Nanobody variants against a BlaI/MecI/CopY family regulator

The binder covered a largely helical surface of a bacterial BlaI/MecI/CopY family transcriptional regulator, taking in a patch of leucines and phenylalanines and a more polar stretch near the N-terminus. All structures and effects on binding were computed, not measured.

Target sequence: MADNMYDQLSRRERQMMDIILEIGEATAADIQQRLPDPPGNSSIRVMLRILEEKGHLTHREEGGRYLYAPTVEPEKVRRFALRHLIKTFFGGSVPNAVSALLSTEDLSKDELDALAQLIEAARQENQENQENDEA

Starting nanobody sequence: EVQLVESGGGLVQPGGSLTLSCAASGFYQNAFFMAWYRQAPGKKRELVAGIFDVGLKAMMDSVKGRFTISRDNAKNSVYLQMNSLRAEDTAVYYCAAVYLHYIGKDYWGQGTLVTVSS

Backbone model:
């Protein structure tokens, strides 16, 4: 249901958003260096403006060039992805997800952090559902 | 464009082993989560195992102790080692991937058939 944050983007727009979300801030040159079969720098700048007009990016100026950053916080992106995982891959069942995940042994710090984020995403989903019922 | 390509399916006797592979192409970063599903004739598609980019693994009870999931981030690939195979494991196995920045757009392979038969 809440799976449409970037679902109206073209393939190239999604590729560009992926790069920007990974590195945090990007110039047109940064994106050009990372895209497969990149278009010219001018075309990238046009697409960045379109993404900004659509509300997905903001920019700041540094040294006569624009640095583009996502308008959606990275933590919100991760939370949406975790909610999607619970719904799609674990049947909407947080207990099933936790049971499946805890069956592995010797979790690293990064793995424990990922598990904690999954639990937090489930908690936020419950809070969001309550807010929707009141709105 | 994003493509997932499975390989390694085949015919195997009960108690045998197979390794399934899934390679992702067209991605600019590693998938946040990669998983194996299976669908036996007349059954719903069911999760078998999954693995996060940081290595955290999910494994369904029916295959715990027999199957192992792993990933190679340098190759954008996920593997399913299937041991002690049973007739009940006969299914088409599908690879799936989720990317943080493509919420709601799940990527699926075409599937690879595993048949466990005497």
């Amino acid at each position: 249901m809440a799976d449409n944050m970037y679902d109206q983007l073209s393939r190239r727009e999604r590729q560009m958003m992926d790069i920007i979300l990974e590195i945090g801030e990007a110039t047109a040159a940064d994106i050009q260096q990372r895209l497969p079969d990149p278009p010219g720098n001018s075309s990238i700048r046009v697409m960045l403006r379109i993404l900004e007009e659509k509300g997905h990016l903001t920019h700041r100026e540094e040294g006569g060039r624009y640095l583009y950053a996502p308008t959606v916080e990275p933590e919100k992106v991760r939370r949406f992805a975790l909610r999607h995982l619970i719904k799609t891959f674990f049947g909407g069942s947080v207990p099933n997800a936790v049971s499946a995940l805890l069956s592995t042994e010797d979790l690293s710090k990064d793995e424990l952090d990922a598990l904690a984020q999954l639990i937090e995403a489930a908690r936020q989903e419950n809070q969001e559902n309550q807010e929707n019922d009141e709105a | 464009e994003v493509q997932l390509v499975e390989s390694g399916g085949g015919l195997v006797q009960p108690g045998g082993s197979l390794t399934l592979s899934c390679a992702a192409s067209g991605f600019y970063q590693n998938a946040f989560f990669m998983a194996w599903y299976r669908q036996a004739p007349g059954k719903k598609r069911e999760l078998v195992a999954g693995i996060f980019d940081v290595g955290l693994k999910a494994m369904m009870d029916s295959v715990k102790g027999r199957f192992t999931i792993s990933r190679d981030n340098a190759k954008n690939s996920v593997y399913l080692q299937m041991n002690s195979l049973r007739a009940e494991d006969t299914a088409v196995y599908y690879c799936a991937a989720v990317y943080l920045h493509y919420i709601g757009k799940d990527y699926w392979g075409q599937g690879t058939l595993v048949t466990v038969s005497s």

Residues were numbered sequentially along each chain, without an antibody numbering scheme. Each variant was made from the current lead, initially the starting nanobody.

The first variant was A96N/H101F/G104S, all in CDR3. A96 had rested on target F89 and H101 on target D18 and L21, while G104 had grazed target D3 and H84. Predicted binding strength was lower than for the start, which was kept. The variant could not be placed reliably on the target, and no single mutation could be blamed.

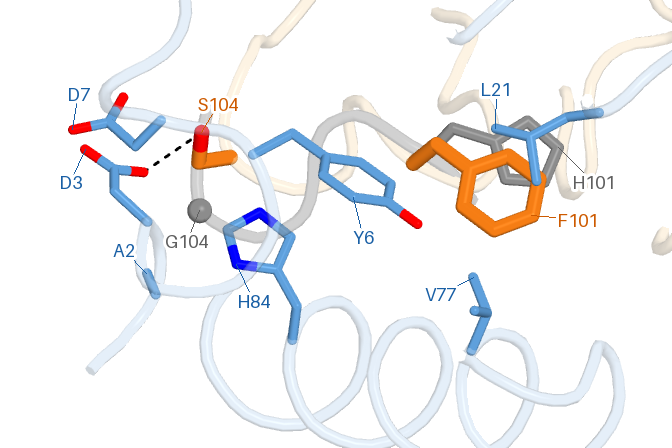
H101F and G104S near target D3, L21 and H84, with old side chains in gray, new ones in orange and target residues in blue. In every panel, a dashed line is a polar contact in that particular model; some don't hold up in repeat predictions, and the text doesn't count them.

L56Y changed a CDR2 leucine that sat among target L101, E111, A114 and L115. It rendered the binder less potent in the prediction and was dropped. The model gave no dependable pose, but the larger, more polar tyrosine may have fitted poorly in the space leucine had occupied.

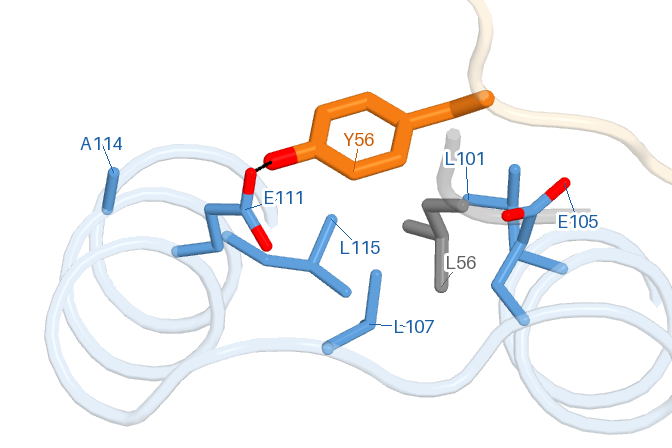
L56Y beside target L101, E111, A114 and L115.

Y28I/M59Y/H101Y altered one residue in each CDR. Y28 had only brushed target D18, M59 had shared a backbone hydrogen bond with target A100, and H101 had lain against target D18 and L21. The modelled interface bound better, and this variant became the current lead. I28 met target Q15, I19 and P36, Y59 kept the backbone bond, and Y101 reached target Y6, D18 and V77. The added packing may have outweighed the loss of a hydrogen bond from binder Q29 to target D18.

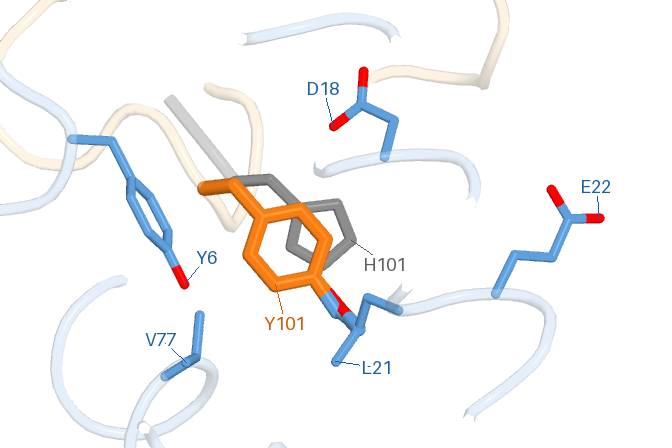
H101Y with target Y6, D18, L21 and V77.

V98P replaced a CDR3 valine that touched target L85 and F89. Predicted engagement of the target waned sharply, so valine stayed. No bound arrangement could be trusted. Proline restricts the backbone and lacks an amide hydrogen, so it may have distorted the base of the loop.

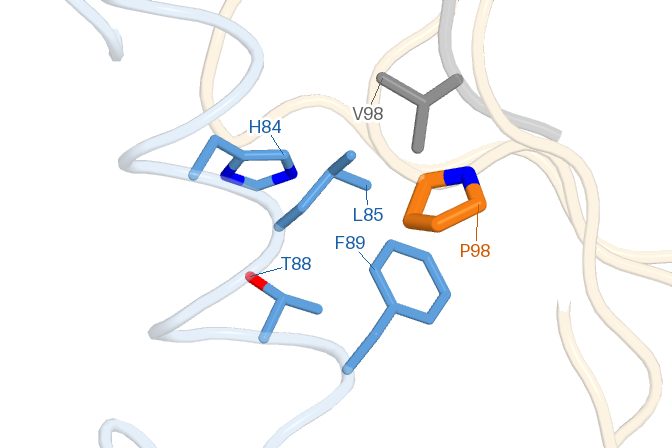
V98P, laid onto the earlier design's pose, near target L85 and F89.

I28Y restored the starting CDR1 residue where isoleucine had contacted target Q15, I19 and P36. It was expected to leave affinity about the same, and the current lead kept I28. Tyrosine still met target Q15 and P36, although binder K64 lost contact with target S103. This suggested that Y28I had contributed little to the earlier gain.

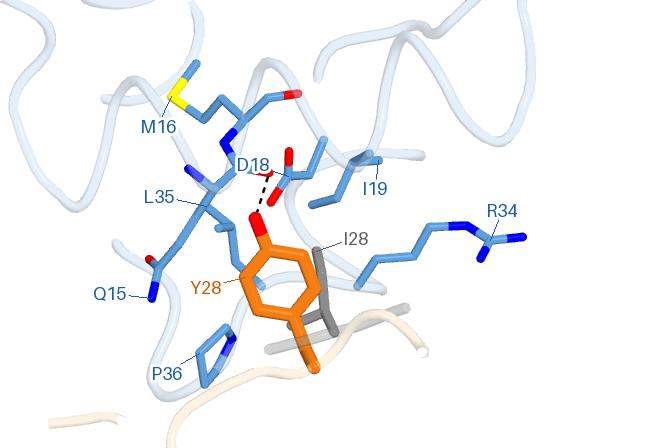
I28Y alongside target Q15, I19 and P36.

Y101R put a positive charge in CDR3 where tyrosine had packed against target Y6, D18 and V77. The calculations indicated that it disfavored complex formation, and it was set aside. Arginine only skimmed target L21 and formed no salt bridge with target D18, while binder Y102 lost contact with target R14. The flexible chain apparently could not replace the ring's packing.

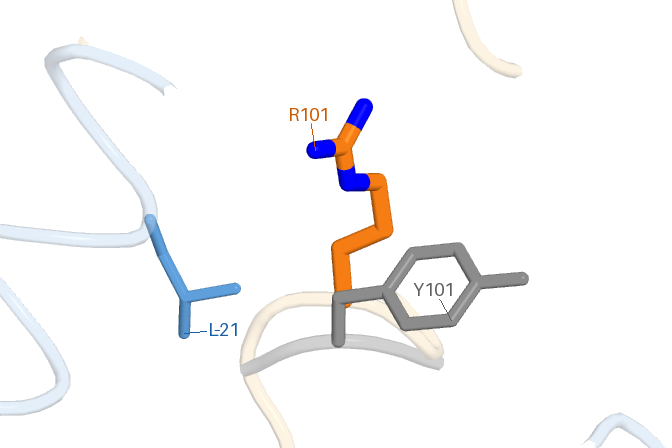
Y101R near target L21, with the old binder laid onto the new pose.

L100N exchanged a CDR3 leucine lying on target V77 for a polar residue of similar size. Computed binding strength was far lower than for the current lead, and leucine was retained. The variant's placement was uncertain, but an amide probably made a poor partner for the nonpolar valine.

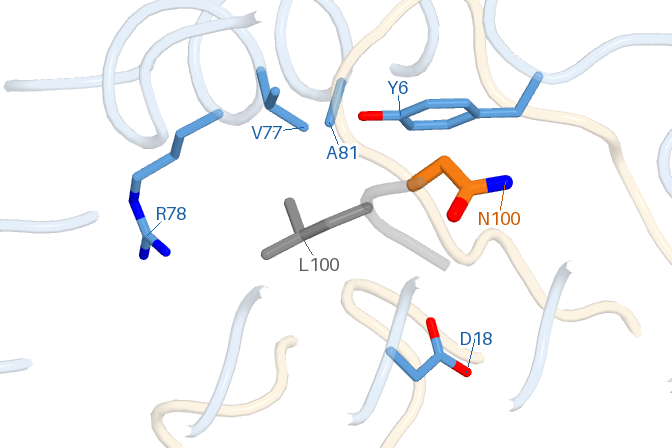
L100N, overlaid on the earlier design's pose, near target V77, R78 and A81.

F52K substituted lysine for a CDR2 phenylalanine that leaned on target L82 and L85. In the model it made the binder much less potent, and it was discarded. No convincing pose emerged. Losing the ring and bringing a charge up against leucines were the likely costs.

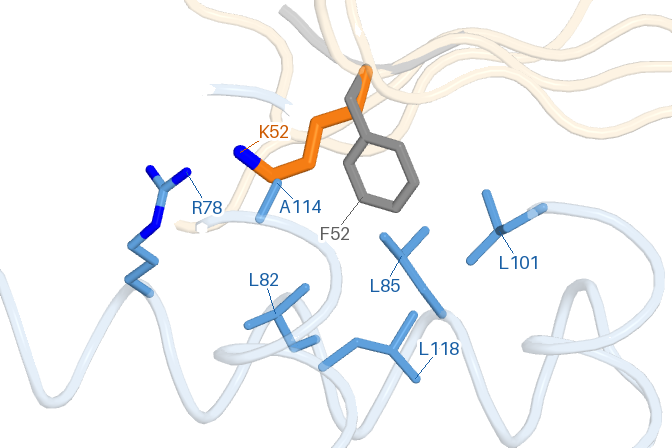
F52K, laid onto the earlier design's pose, near target L82 and L85.

I28L moved the branch point of the CDR1 side chain that touched target Q15, I19 and P36. The interface was predicted to bind better, and the variant became the current lead. L28 lay against target D18, the backbone of binder Q29 gained a hydrogen bond to target E22, and binder A35 met target F89. Since the two side chains are similarly hydrophobic, the benefit probably came from shape and a resettling of the loop.

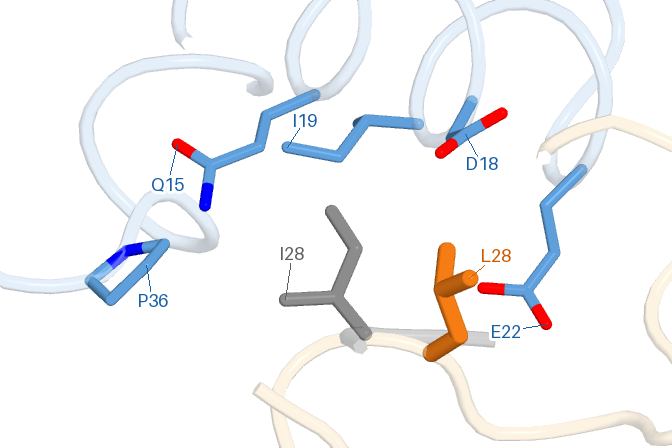
I28L with target Q15, D18, I19, E22 and P36.

Y59M returned methionine to the CDR2 position whose backbone bonded to that of target A100. Modelled engagement weakened, so Y59 stayed. The backbone bond survived, M59 added contact with target S103, and binder W108 reached target F89. The contacts did not explain the preference for tyrosine.

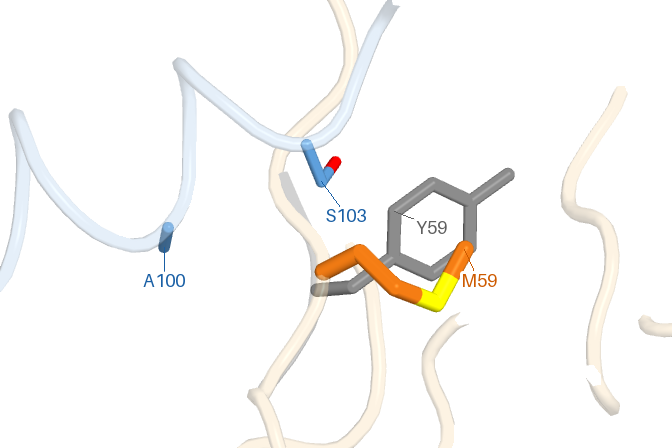
Y59M next to target A100 and S103.

Q29R/K57F/G104S spanned the three CDRs. The backbone of Q29 had bonded to target E22, K57 had lightly touched target A100, L101 and E105, and G104 had grazed target H84. The combination was expected to lower affinity greatly and was not kept. R29 scarcely reached target E22, F57 met target T104, and S104 found no steady partner. Binder F52 traded target L82 for L101, while binder A35 and A58 lost target F89 and F90, respectively. Disturbed hydrophobic packing may have mattered, but no mutation was isolated as the cause.

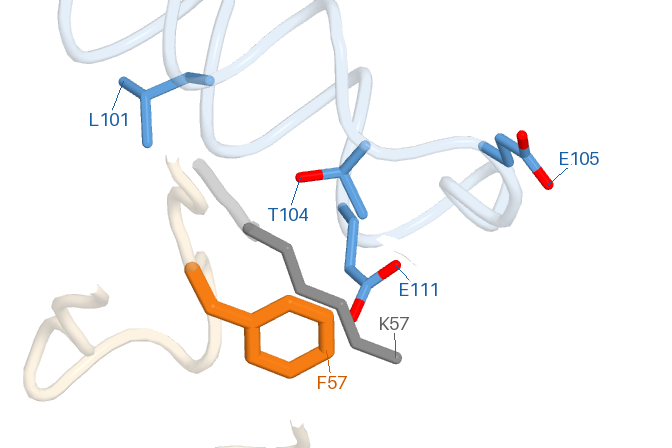
K57F among target L101, T104, E105 and E111.

Q29S/Y101A shortened side chains in CDR1 and CDR3. In the current lead, Q29 had made its backbone bond to target E22, and Y101 had covered target D18 and L21. The calculations indicated that the pair favored complex formation, and both were carried forward. S29 hydrogen-bonded to target D18 and touched target E22, while A101 touched target D18 and bonded through its backbone to target R14. Binder L28 gained a backbone bond to target D18 and packing against target Q15 and I19, although binder F27 and A35 lost contacts. Together, the smaller residues may have let both loop backbones approach this polar helix.

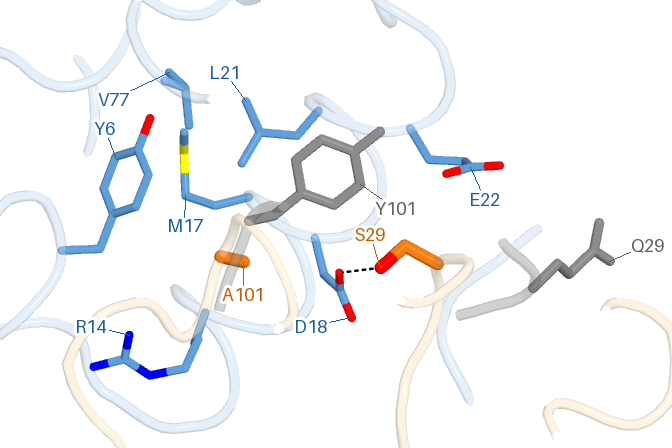
Y101A and Q29S with target R14, D18, L21 and E22.

A101Q lengthened the CDR3 alanine that touched target D18 and bonded to target R14. Predicted binding strength fell far below that of the current lead, which kept alanine. Glutamine met target Y6 and hydrogen-bonded to target D18, but the backbone bond to target R14 disappeared. Binder L28 and Y102 also stopped packing against target D18, and binder W108 left target F89. The new bond apparently did not repay the disruption around it.

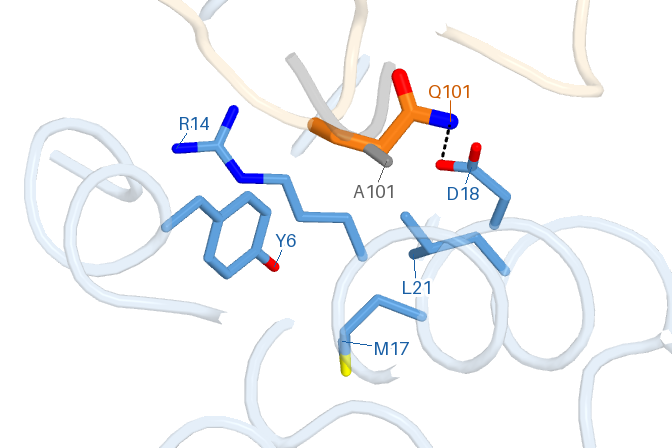
A101Q near target Y6, R14 and D18.

A58W/Y102L/G104H altered CDR2 and CDR3. A58 had nestled against target F90, A100 and L101, Y102 had lain on target R14 and D18, and G104 had brushed target D3 and H84. The mutations were predicted to make the binder far less potent and were dropped. W58 kept alanine's partners, L102 shifted to target Y6 and V72, and H104 packed against target H84. Binder L28 lost its backbone bond to target D18 and its contacts with target Q15 and I19. A poorer fit along that helix was a plausible cause.

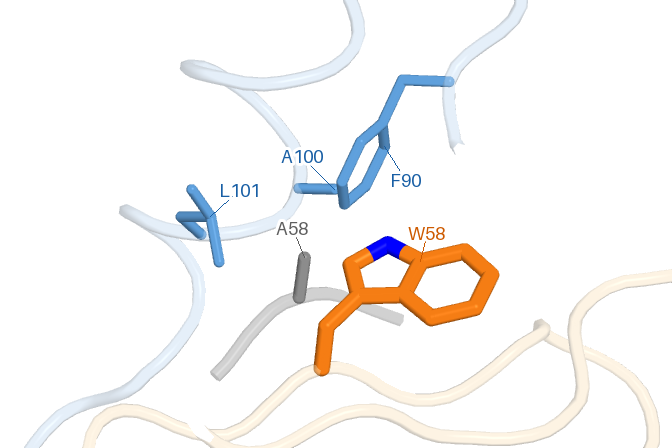
A58W against target F90, A100 and L101.

L28I/A101Y brought back two earlier residues. L28 had contacted target Q15, D18, I19 and P36, and the backbones of L28 and A101 had bonded to target D18 and R14, respectively. The computed interface bound worse, leaving the current lead unchanged. I28 touched target I19 and R34, and Y101 spread over target R14, M17, D18, L21 and V77, but both backbone bonds were gone. Broader packing by the ring seemingly could not make up for them.

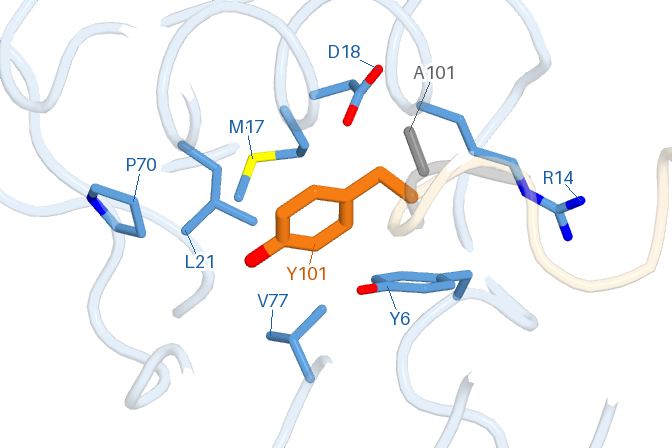
A101Y with target R14, M17, D18, L21 and V77.

F32S/D53E/A58R changed CDR1 and CDR2. F32 had packed against target R78, A81, L82 and L85, D53 had formed a salt bridge with target R78, and A58 had touched target F90, A100 and L101. Predicted engagement fell steeply, and the variant was rejected. It had no reliable pose. Removing a ring, lengthening the salt-bridging side chain and placing a charge on a nonpolar patch could each have contributed.

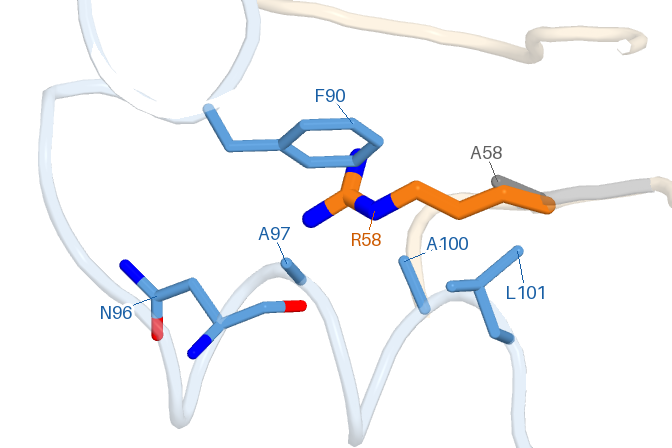
A58R, overlaid on the earlier design's pose, near target F90, A100 and L101.

The best design overall carried Y28L/Q29S/M59Y/H101A. Its predicted binding was far better than that of the start, and its interface was modelled with moderate confidence.

Final sequence: EVQLVESGGGLVQPGGSLTLSCAASGFLSNAFFMAWYRQAPGKKRELVAGIFDVGLKAYMDSVKGRFTISRDNAKNSVYLQMNSLRAEDTAVYYCAAVYLAYIGKDYWGQGTLVTVSS

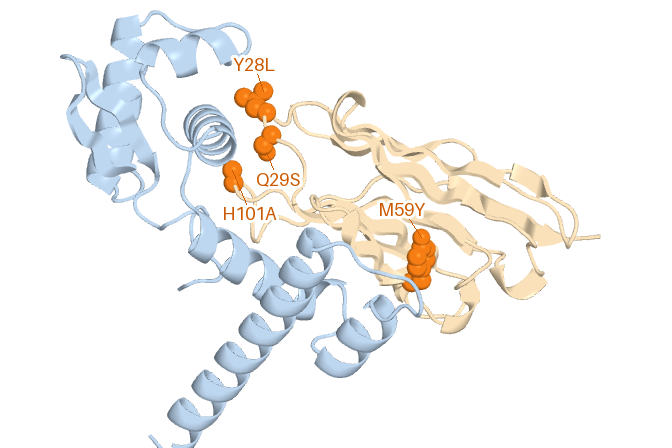
The final complex, with the target in pale blue, the binder in pale orange and side chains that differ from the start as orange spheres.

Over the target's hydrophobic patch, the predictions favored nonpolar binder residues: aromatic F52 on target L82 and L85, aliphatic L56 near target L101 and L115, V98 on target F89, and L100 on target V77. Binder F32, F33 and A58 extended this packing, and D53 paired with target R78, though none of these was tested alone. Tyrosine was preferred to methionine at binder position 59, for unclear reasons.

Around target R14 and D18, the predictions favored leucine at binder position 28 together with small residues at 29 and 101, a combination that allowed hydrogen bonds from the loop backbones. They argued against charge at binder position 52, tyrosine at 56, proline at 98, a polar amide at 100, and long polar side chains such as arginine or glutamine at 101.